Substitutions in a nanobody directed at a Burkholderiales GNAT family N-acetyltransferase

Target sequence: MALAGNGYGLLPVVEVAHQVLAAFDCGKPHLNAFLQESAQLHRERLGLTTVVFHRDVPERVVGYFTLSNDALPLTTSEVGELGLQDSVQLSAYPAVKLGRLAVTSDLQGCGVGKQVIGLVHGEILDSTSLSAARLVIVDADNEQRVVQFYERMGYRRSLWAERKAQTSGPRKAVTQQTVKMARDILAP

Starting nanobody (VHH) sequence: EVQLVESGGGLVQPGGSLRLSCTASGMSFSFLAMGWYRQAPGNQRELAATISSRGSTNYADSVKGRFTISRDKNTVYLQMNSLKPEDTAVYYCHLKLLSSTGKIVDYWGQGTQVTVSS

Computed backbone of the complex, before any changes:
Amino acid sequence: MALAGNGYGLLPVVEVAHQVLAAFDCGKPHLNAFLQESAQLHRERLGLTTVVFHRDVPERVVGYFTLSNDALPLTTSEVGELGLQDSVQLSAYPAVKLGRLAVTSDLQGCGVGKQVIGLVHGEILDSTSLSAARLVIVDADNEQRVVQFYERMGYRRSLWAERKAQTSGPRKAVTQQTVKMARDILAP
Amino acid sequence: EVQLVESGGGLVQPGGSLRLSCTASGMSFSFLAMGWYRQAPGNQRELAATISSRGSTNYADSVKGRFTISRDKNTVYLQMNSLKPEDTAVYYCHLKLLSSTGKIVDYWGQGTQVTVSS
Repeated sequence: MALAGNGYGLLPVVEVAHQVLAAFDCGKPHLNAFLQESAQLHRERLGLTTVVFHRDVPERVVGYFTLSNDALPLTTSEVGELGLQDSVQLSAYPAVKLGRLAVTSDLQGCGVGKQVIGLVHGEILDSTSLSAARLVIVDADNEQRVVQFYERMGYRRSLWAERKAQTSGPRKAVTQQTVKMARDILAP
Repeated sequence: EVQLVESGGGLVQPGGSLRLSCTASGMSFSFLAMGWYRQAPGNQRELAATISSRGSTNYADSVKGRFTISRDKNTVYLQMNSLKPEDTAVYYCHLKLLSSTGKIVDYWGQGTQVTVSS
């Protein structure tokens, strides 16, 4: 089922009726539960959750995403890819973390995830906040399909984070459940 | 309860200007779009100008270059310059919201008369 790109609407989770939140099912119980817990985190400014609706799926949550401020150290080569190697040196670069992203189960595999990511990037670029963010970061599930989804959306694996994980002790491949990825918000 | 309070209509000579305003109250959430539609006697209500919550504007061809829509929080303004007799109509404030259950809901003001006549 393809959804028209101009049919989406967004609400902060705190403005959404509880029964609509309670009905959400993305197929992963912890993400379903997180949505129901997220109003408190939103009010406490520990993660702002936005709920996604569409005109062709009335009165049902299509998906949601959660944003917070973060920062990411970069390797010298990563700084170079931003064009900053000769001008700006920071210990960590300002970012927005996409902490959660979920799509209702019956709309998965229909391109809705790509559309929701577009809404995320739009929200970040349209923000009038007093703080800056150059990067969007995600801790993607360590599955080829998920990593490739973010790569198609312009995200790349964080080389800094991979190097940090390799130096933290025993081989992390067995315990690595997520892959840190980042995108330059200014990239086309 | 959502309420729209309109002001700024009236009688003006051709070539004159008016500024309409509309304030939305009774809600604490962002709108999808606000703006004005207008209706002359015997005609259907038609778009004059809208502005989205992101600042994107849309104008009817008949008013482009003469009307300017702008927004400050929950108040939207329509600056109408170089008014013509053809602009005579009742101007209705329009608000498009996403309800707490995810339904798109339209609200309309009571209307304000704009008359362009010598």

The site comprised the target's N-terminal stretch from Gly5 to Val20, the strand and loop from Phe53 to Arg60, and a helix bearing Leu119. Residues are numbered sequentially along each chain, not by an antibody scheme. All structures and binding outcomes were computed, and none was tested experimentally.

In the starting binder, CDR3 made most of the contacts. Binder Leu98 lay against target Gly9, Leu10, Leu11 and Phe53, and binder Ile104 against target Arg55. Each mutant was compared with the template, the best design up to that point. All substitutions were in the binder.

In L32Y+S100P, the original Leu32 of CDR1 had grazed target Gly9, and Ser100 of CDR3 had formed a backbone-to-backbone hydrogen bond with target Ala17. This mutant was predicted to bind less well than the template. It had no reliable pose, so neither substitution could be singled out.

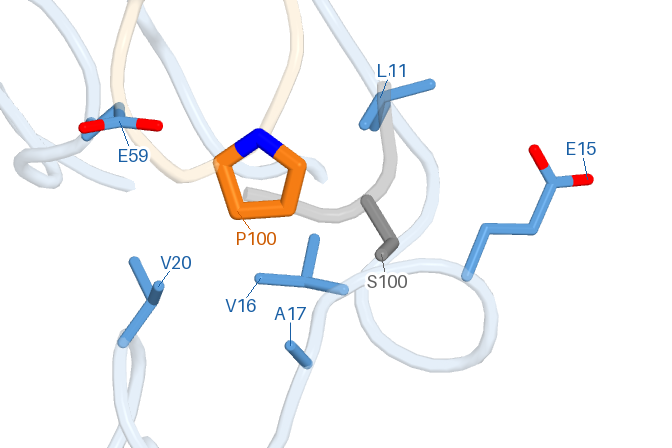
S100P laid onto the template's pose near target Val16 and Ala17, with the old side chain gray, the new one orange and target residues blue. Throughout, dashed lines are the polar contacts of just the one model drawn; the text follows the consensus of the predictions, so the two can differ.

R54N+S100I changed Ser100 along with Arg54 of CDR2, which had formed salt bridges with target Glu123 and Asp126. The mutant lost predicted affinity, and its position on the target was uncertain. Neutral asparagine cannot form salt bridges, although the isoleucine may equally have been responsible.

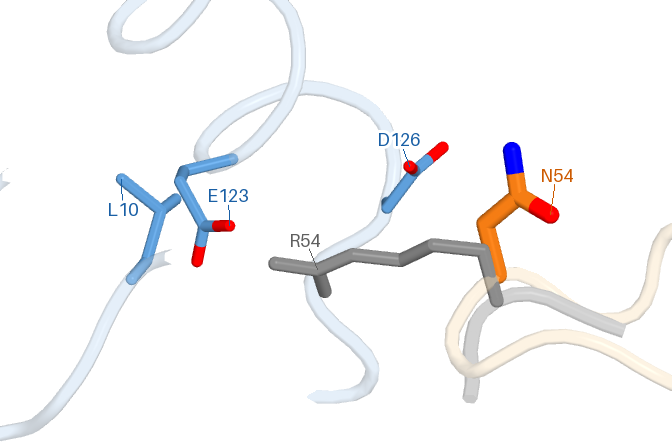
R54N laid onto the template's pose, with target Leu10, Glu123 and Asp126.

In S28H+F29Q+G102L, Ser28 of CDR1 had made no stable contact, Phe29 had brushed target Glu15, and Gly102 of CDR3 had brushed target Phe53 and Glu59. The predicted outcome was essentially unchanged affinity. His28 and Gln29 added no direct contacts, but Leu102 nestled among target Val16, Val20, Phe53 and Glu59 to Val61, with a backbone hydrogen bond to Glu59. Binder Ser30 and Ile104 also gained contacts, while Leu98 left target Gly9. The larger interface brought no clear benefit, and the template was kept.

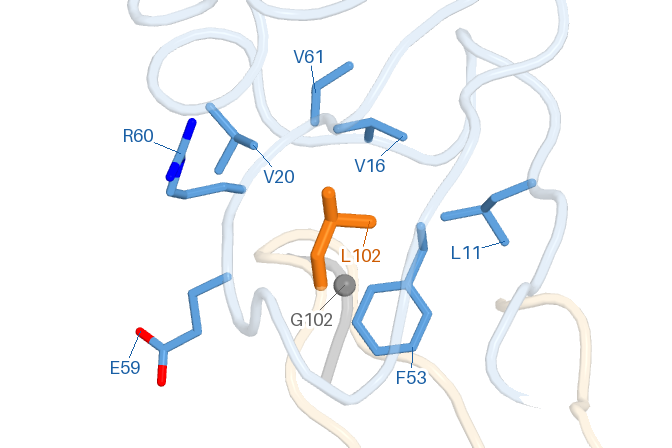
G102L with target Val16, Val20, Phe53 and Glu59 to Val61.

F29N+S100L replaced Phe29, at the edge of target Glu15, and Ser100, bonded to target Ala17. The mutant was classed as strongly affinity-lowering in the prediction. No dependable complex emerged to explain why.

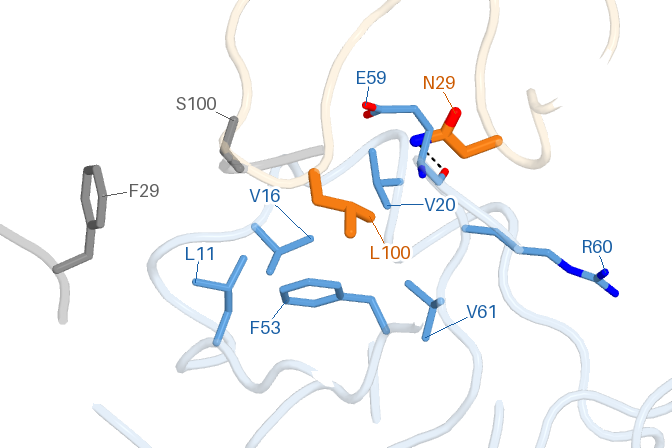
S100L and F29N, with target residues including Leu11, Val16, Val20 and Phe53.

R54V+T101N removed the salt-bridging Arg54 and Thr101 of CDR3, which had rested on target Val20. Binding was expected to be weaker than the template's, and the pose was unresolved. Losing the charge, or placing a polar amide beside a valine, could have contributed.

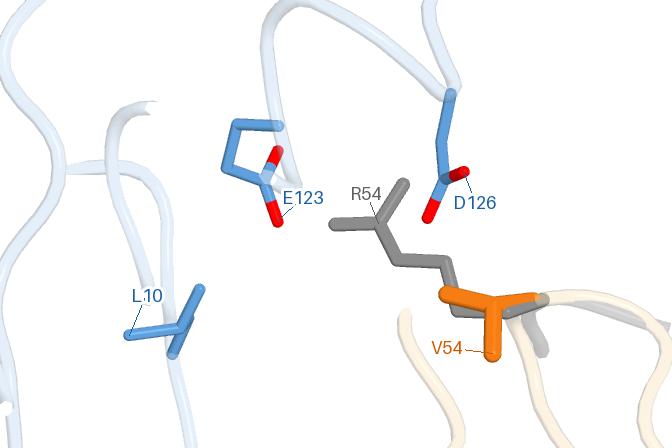
R54V laid onto the template's pose, with target Leu10, Glu123 and Asp126.

In S30R+G102Q, Ser30 of CDR1 had lightly touched target Glu15, and Gly102 target Phe53 and Glu59. Predicted engagement with the target fell sharply. Both new side chains were much longer, but without a trustworthy pose, crowding remained a conjecture.

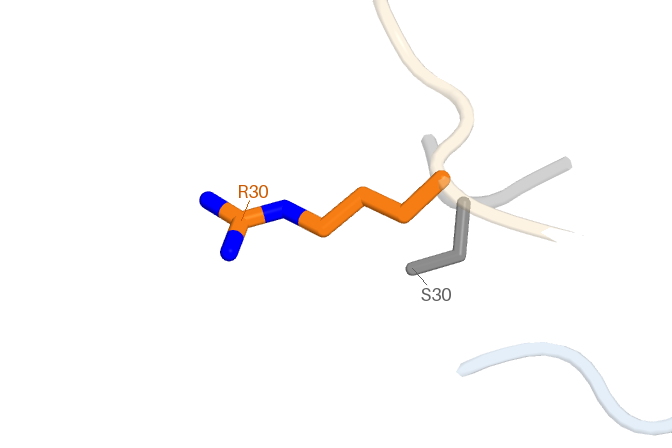
S30R laid onto the template's pose, with no target residue close enough to be drawn.

L32R+S100L altered Leu32, near target Gly9, and Ser100, beside target Ala17. The mutant was predicted to hold the target less well than the template. It again lacked a credible pose, leaving the cause open.

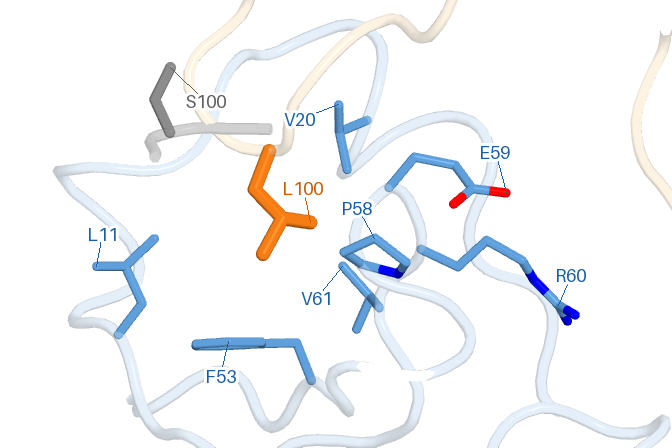
S100L with target residues including Leu11, Val20, Phe53 and Glu59.

S100W+T101K+G102I replaced the CDR3 tip, which had met target Ala17 and Val20 and skimmed Phe53 and Glu59. The mutant lost a large amount of predicted affinity and could not be placed with confidence. Three adjacent enlargements may have been more than the loop could accommodate.

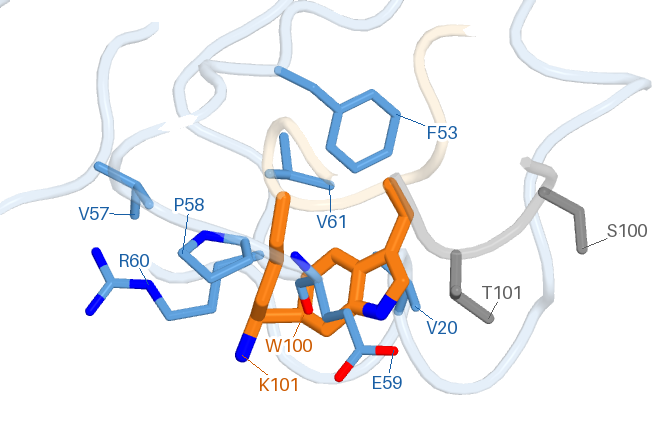
S100W and T101K laid onto the template's pose, with target Val20, Phe53 and Val57 to Val61.

L32K+S100N+G102N changed the residues that had faced target Gly9, Ala17, and Phe53 and Glu59, respectively. The predicted outcome was a large loss of affinity. No reliable contacts could be read, and the starting design remained the template.

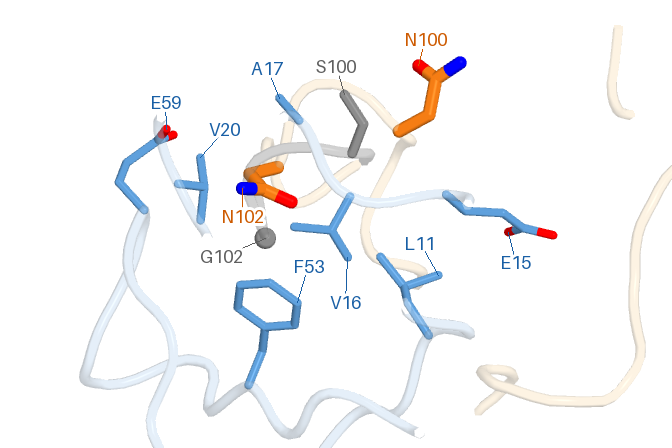
G102N and S100N, with target residues including Val16, Ala17, Phe53 and Glu59.

In F29W+K96E+S100P, Phe29 had grazed target Glu15, Lys96 of CDR3 had lacked a stable partner, and Ser100 had bonded to target Ala17. The mutant was classed as affinity-enhancing in the prediction and became the template. Glu96 formed a salt bridge with target Arg55, Trp29 made no lasting contact, and Pro100 kept the Ala17 bond, presumably through its carbonyl, since proline has no amide hydrogen. Reversing the charge near an arginine was the most plausible source of the gain, though it was not tested alone.

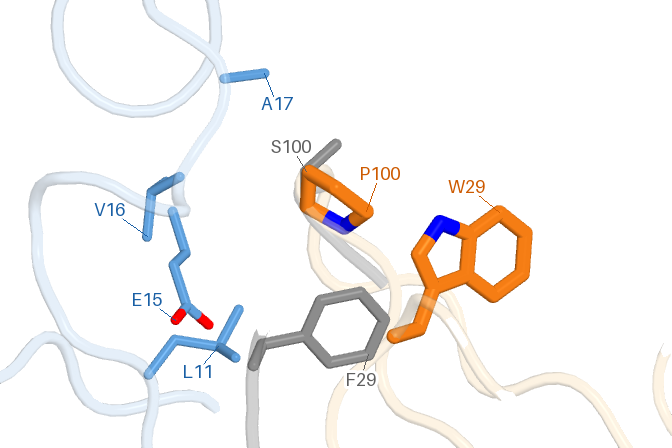
S100P and F29W, with target Leu11, Glu15, Val16 and Ala17.

In L32Y+S52T, Leu32 had only skimmed target Tyr8 and Gly9, and Ser52 of CDR2 had made no stable contact. Binding was expected to be stronger than the template's, and both substitutions were carried forward. Tyr32 lay on target Gly9 and hydrogen-bonded to the backbone of Gly7, while Thr52 had no steady partner and Leu98 lost target Phe53. A flat ring probably suited the backbone left exposed by glycine. L32Y and S100P, unfavorable together in the starting design, now coexisted in the template, suggesting that their effects depended on the surrounding sequence.

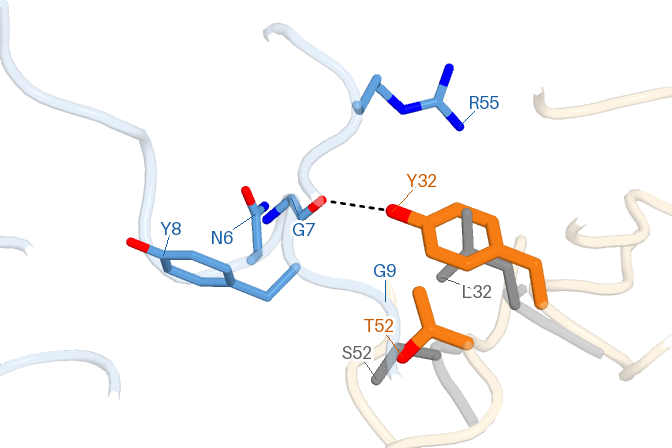
L32Y and S52T, with target Asn6 to Gly9 and Arg55.

Y32L+S99A+P100K replaced Tyr32, on target Gly7 and Gly9, Ser99, just touching target Leu11, and Pro100, against target Val16 and Ala17. Predicted engagement weakened, and the template was retained. Leu32 made only glancing contacts, Ala99 behaved like the serine, and Lys100 leaned on target Glu15 while keeping the Ala17 bond. New contacts from binder Ser30, Leu98 and Gly102 apparently did not offset the lost tyrosine and proline packing.

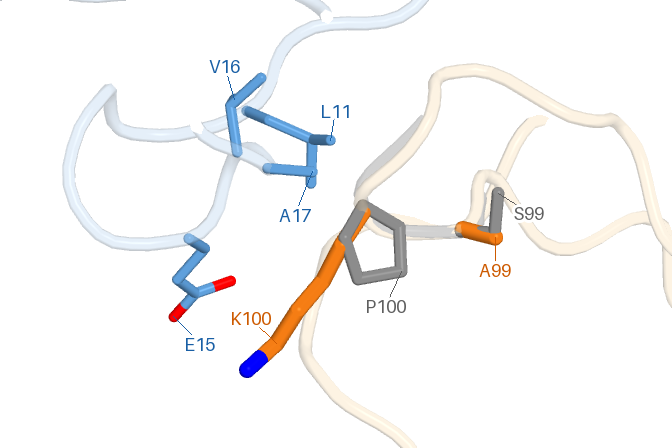
P100K and S99A, with target Leu11, Glu15, Val16 and Ala17.

In S28I+F31Y+R54Y, Ser28 and Phe31 of CDR1 had made no stable contacts. Arg54, no longer salt-bridged in this template, had merely brushed target Tyr8 and Leu119. The mutant was predicted to bind better and became the template. Tyr54 packed against target Tyr8, Leu10 and Leu119 and hydrogen-bonded to the backbone of Gly5 and Tyr8. Binder Tyr32 exchanged its Gly7 bond for packing on target Tyr8, Phe53 and His54. Ile28 and Tyr31 had no steady partners, so the gain probably came from Tyr54, whose ring suited the hydrophobic patch and whose hydroxyl could reach the backbone.

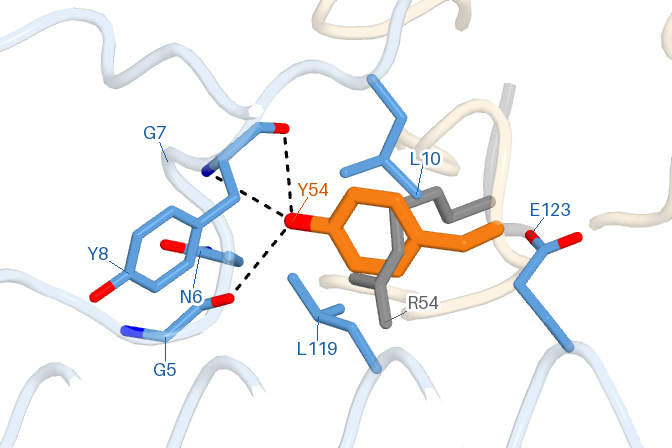
R54Y with target Gly5 to Tyr8, Leu10, Leu119 and Glu123.

In L98I+P100A, Leu98 had covered target Gly9 to Leu11 and Phe53, and Pro100 had held the bond to target Ala17. The mutant gained predicted affinity and was adopted as the template. Ile98 stayed on Gly9 to Leu11 but not Phe53, Ala100 both bonded to and packed against Ala17, and Tyr54 lost target Leu10. Alanine may have let the loop settle more comfortably, but the contacts did not clearly explain the gain.

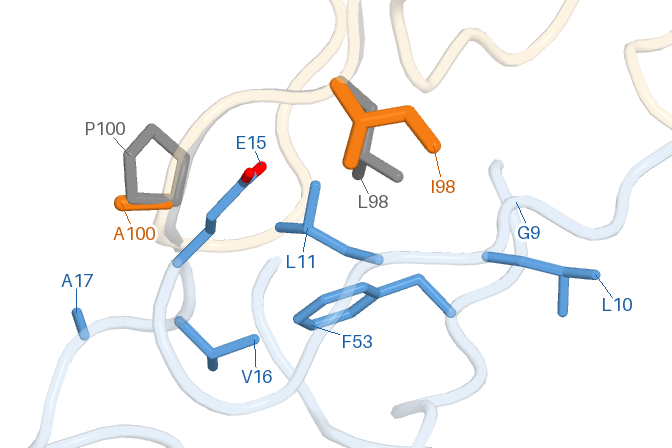
L98I and P100A, with target Gly9 to Leu11, Glu15 to Ala17 and Phe53.

Y54F+T101S removed the hydroxyl of Tyr54, which had bonded to target Gly5 and Tyr8, and the methyl of Thr101, which had rested on target Val20. The predicted outcome was a loss of affinity. Phe54 packed on target Tyr8, Leu10 and Leu119 without the hydrogen bonds, and Ser101 only grazed Val20 and its surroundings. Binder Ile98 and Ala100 also lost packing on target Leu11 and Ala17. Either small group, or both, may have helped seat the binder.

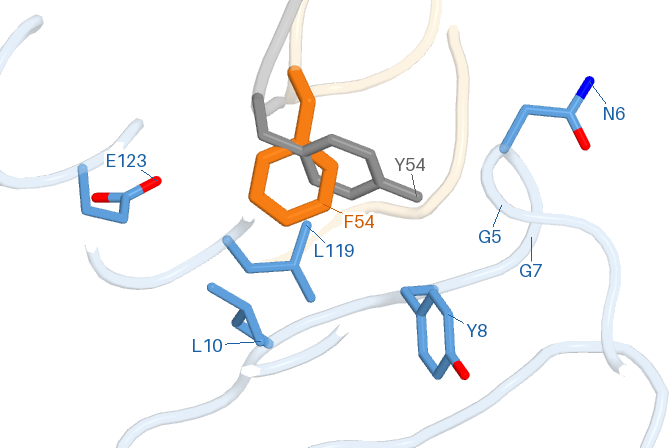
Y54F with target Gly5 to Tyr8, Leu10, Leu119 and Glu123.

In Y32S+S99D, Tyr32 had spanned target Tyr8, Gly9 and Phe53 to Arg55, while Ser99 had brushed target Leu11. The mutant was classed as strongly affinity-lowering in the prediction. Ser32 hardly reached Tyr8 and Gly9, Asp99 gained nothing, and CDR3 lost packing on target Leu11, Ala17 and Val20. Serine was probably too small to replace the ring, and a charge beside Leu11 may have added to the cost.

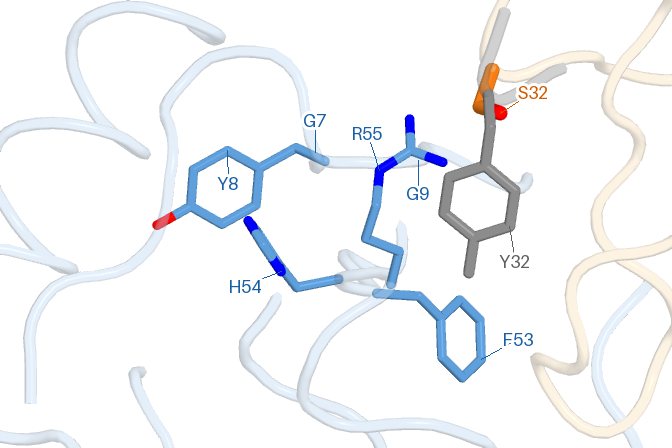
Y32S with target Gly7 to Gly9 and Phe53 to Arg55.

S30G+Y32N replaced the same tyrosine and Ser30, which had hydrogen-bonded to the backbone of target Leu10 and lain against Leu11. Binding was expected to be far weaker than the template's. Both new residues made only marginal contacts. Binder Tyr54 regained target Leu10, but Ile98 lost it, and Ala100 no longer packed on target Ala17. CDR1 had apparently lost both a polar anchor and its broad aromatic contact.

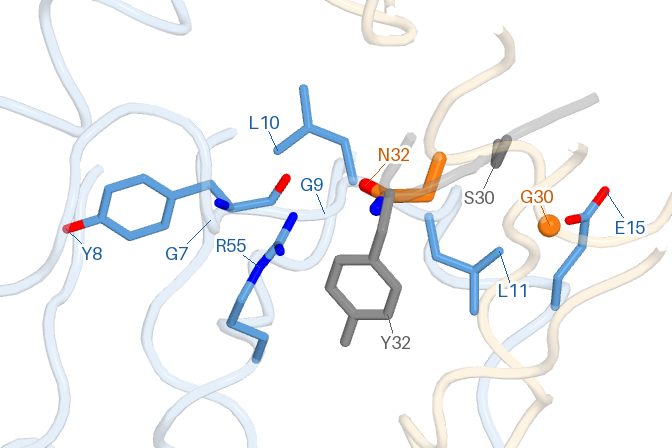
Y32N and S30G, with target Gly7 to Leu11, Glu15 and Arg55.

The best design was therefore the L98I+P100A mutant, which differed from the start by S28I+F29W+F31Y+L32Y+S52T+R54Y+K96E+L98I+S100A. It had a confidently modelled interface and was predicted to bind far better than the starting nanobody.

Final sequence: EVQLVESGGGLVQPGGSLRLSCTASGMIWSYYAMGWYRQAPGNQRELAATITSYGSTNYADSVKGRFTISRDKNTVYLQMNSLKPEDTAVYYCHLELISATGKIVDYWGQGTQVTVSS

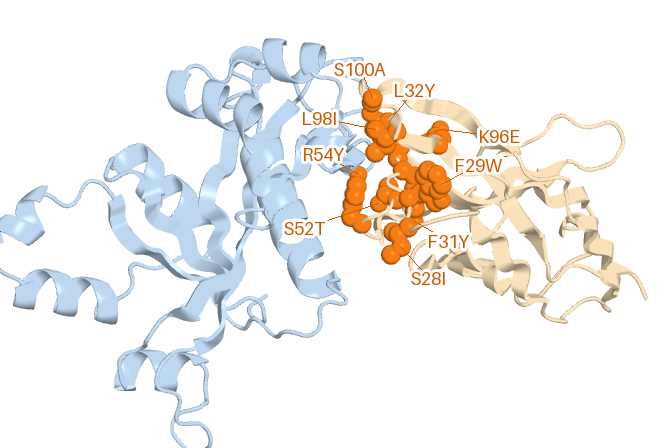
The whole final complex, with the target pale blue, the binder pale orange and side chains that differ from the start as orange spheres.

Overall, the predictions favored a binder that covered the target's strand from Tyr8 to Leu11 and satisfied the nearby backbone. They favored tyrosine at binder position 32, between target Gly9 and Phe53 to Arg55, tyrosine at 54, against Tyr8 and Leu119, and serine at 30, bonded to Leu10. In CDR3 they favored glutamate at 96 opposite target Arg55, a branched hydrophobic residue at 98 on the strand, a compact residue at 100 beside Ala17, and threonine at 101 on Val20. Binder Thr52 on target Asn6, Lys103 paired with Glu59, and Ile104 on Arg55 completed the interface. The predictions disfavored mutants with a non-aromatic residue in place of Tyr32, without the Tyr54 hydroxyl and Thr101 methyl, or with a bulky residue at 100. Because every mutant combined substitutions, these preferences remained inferences for any single position.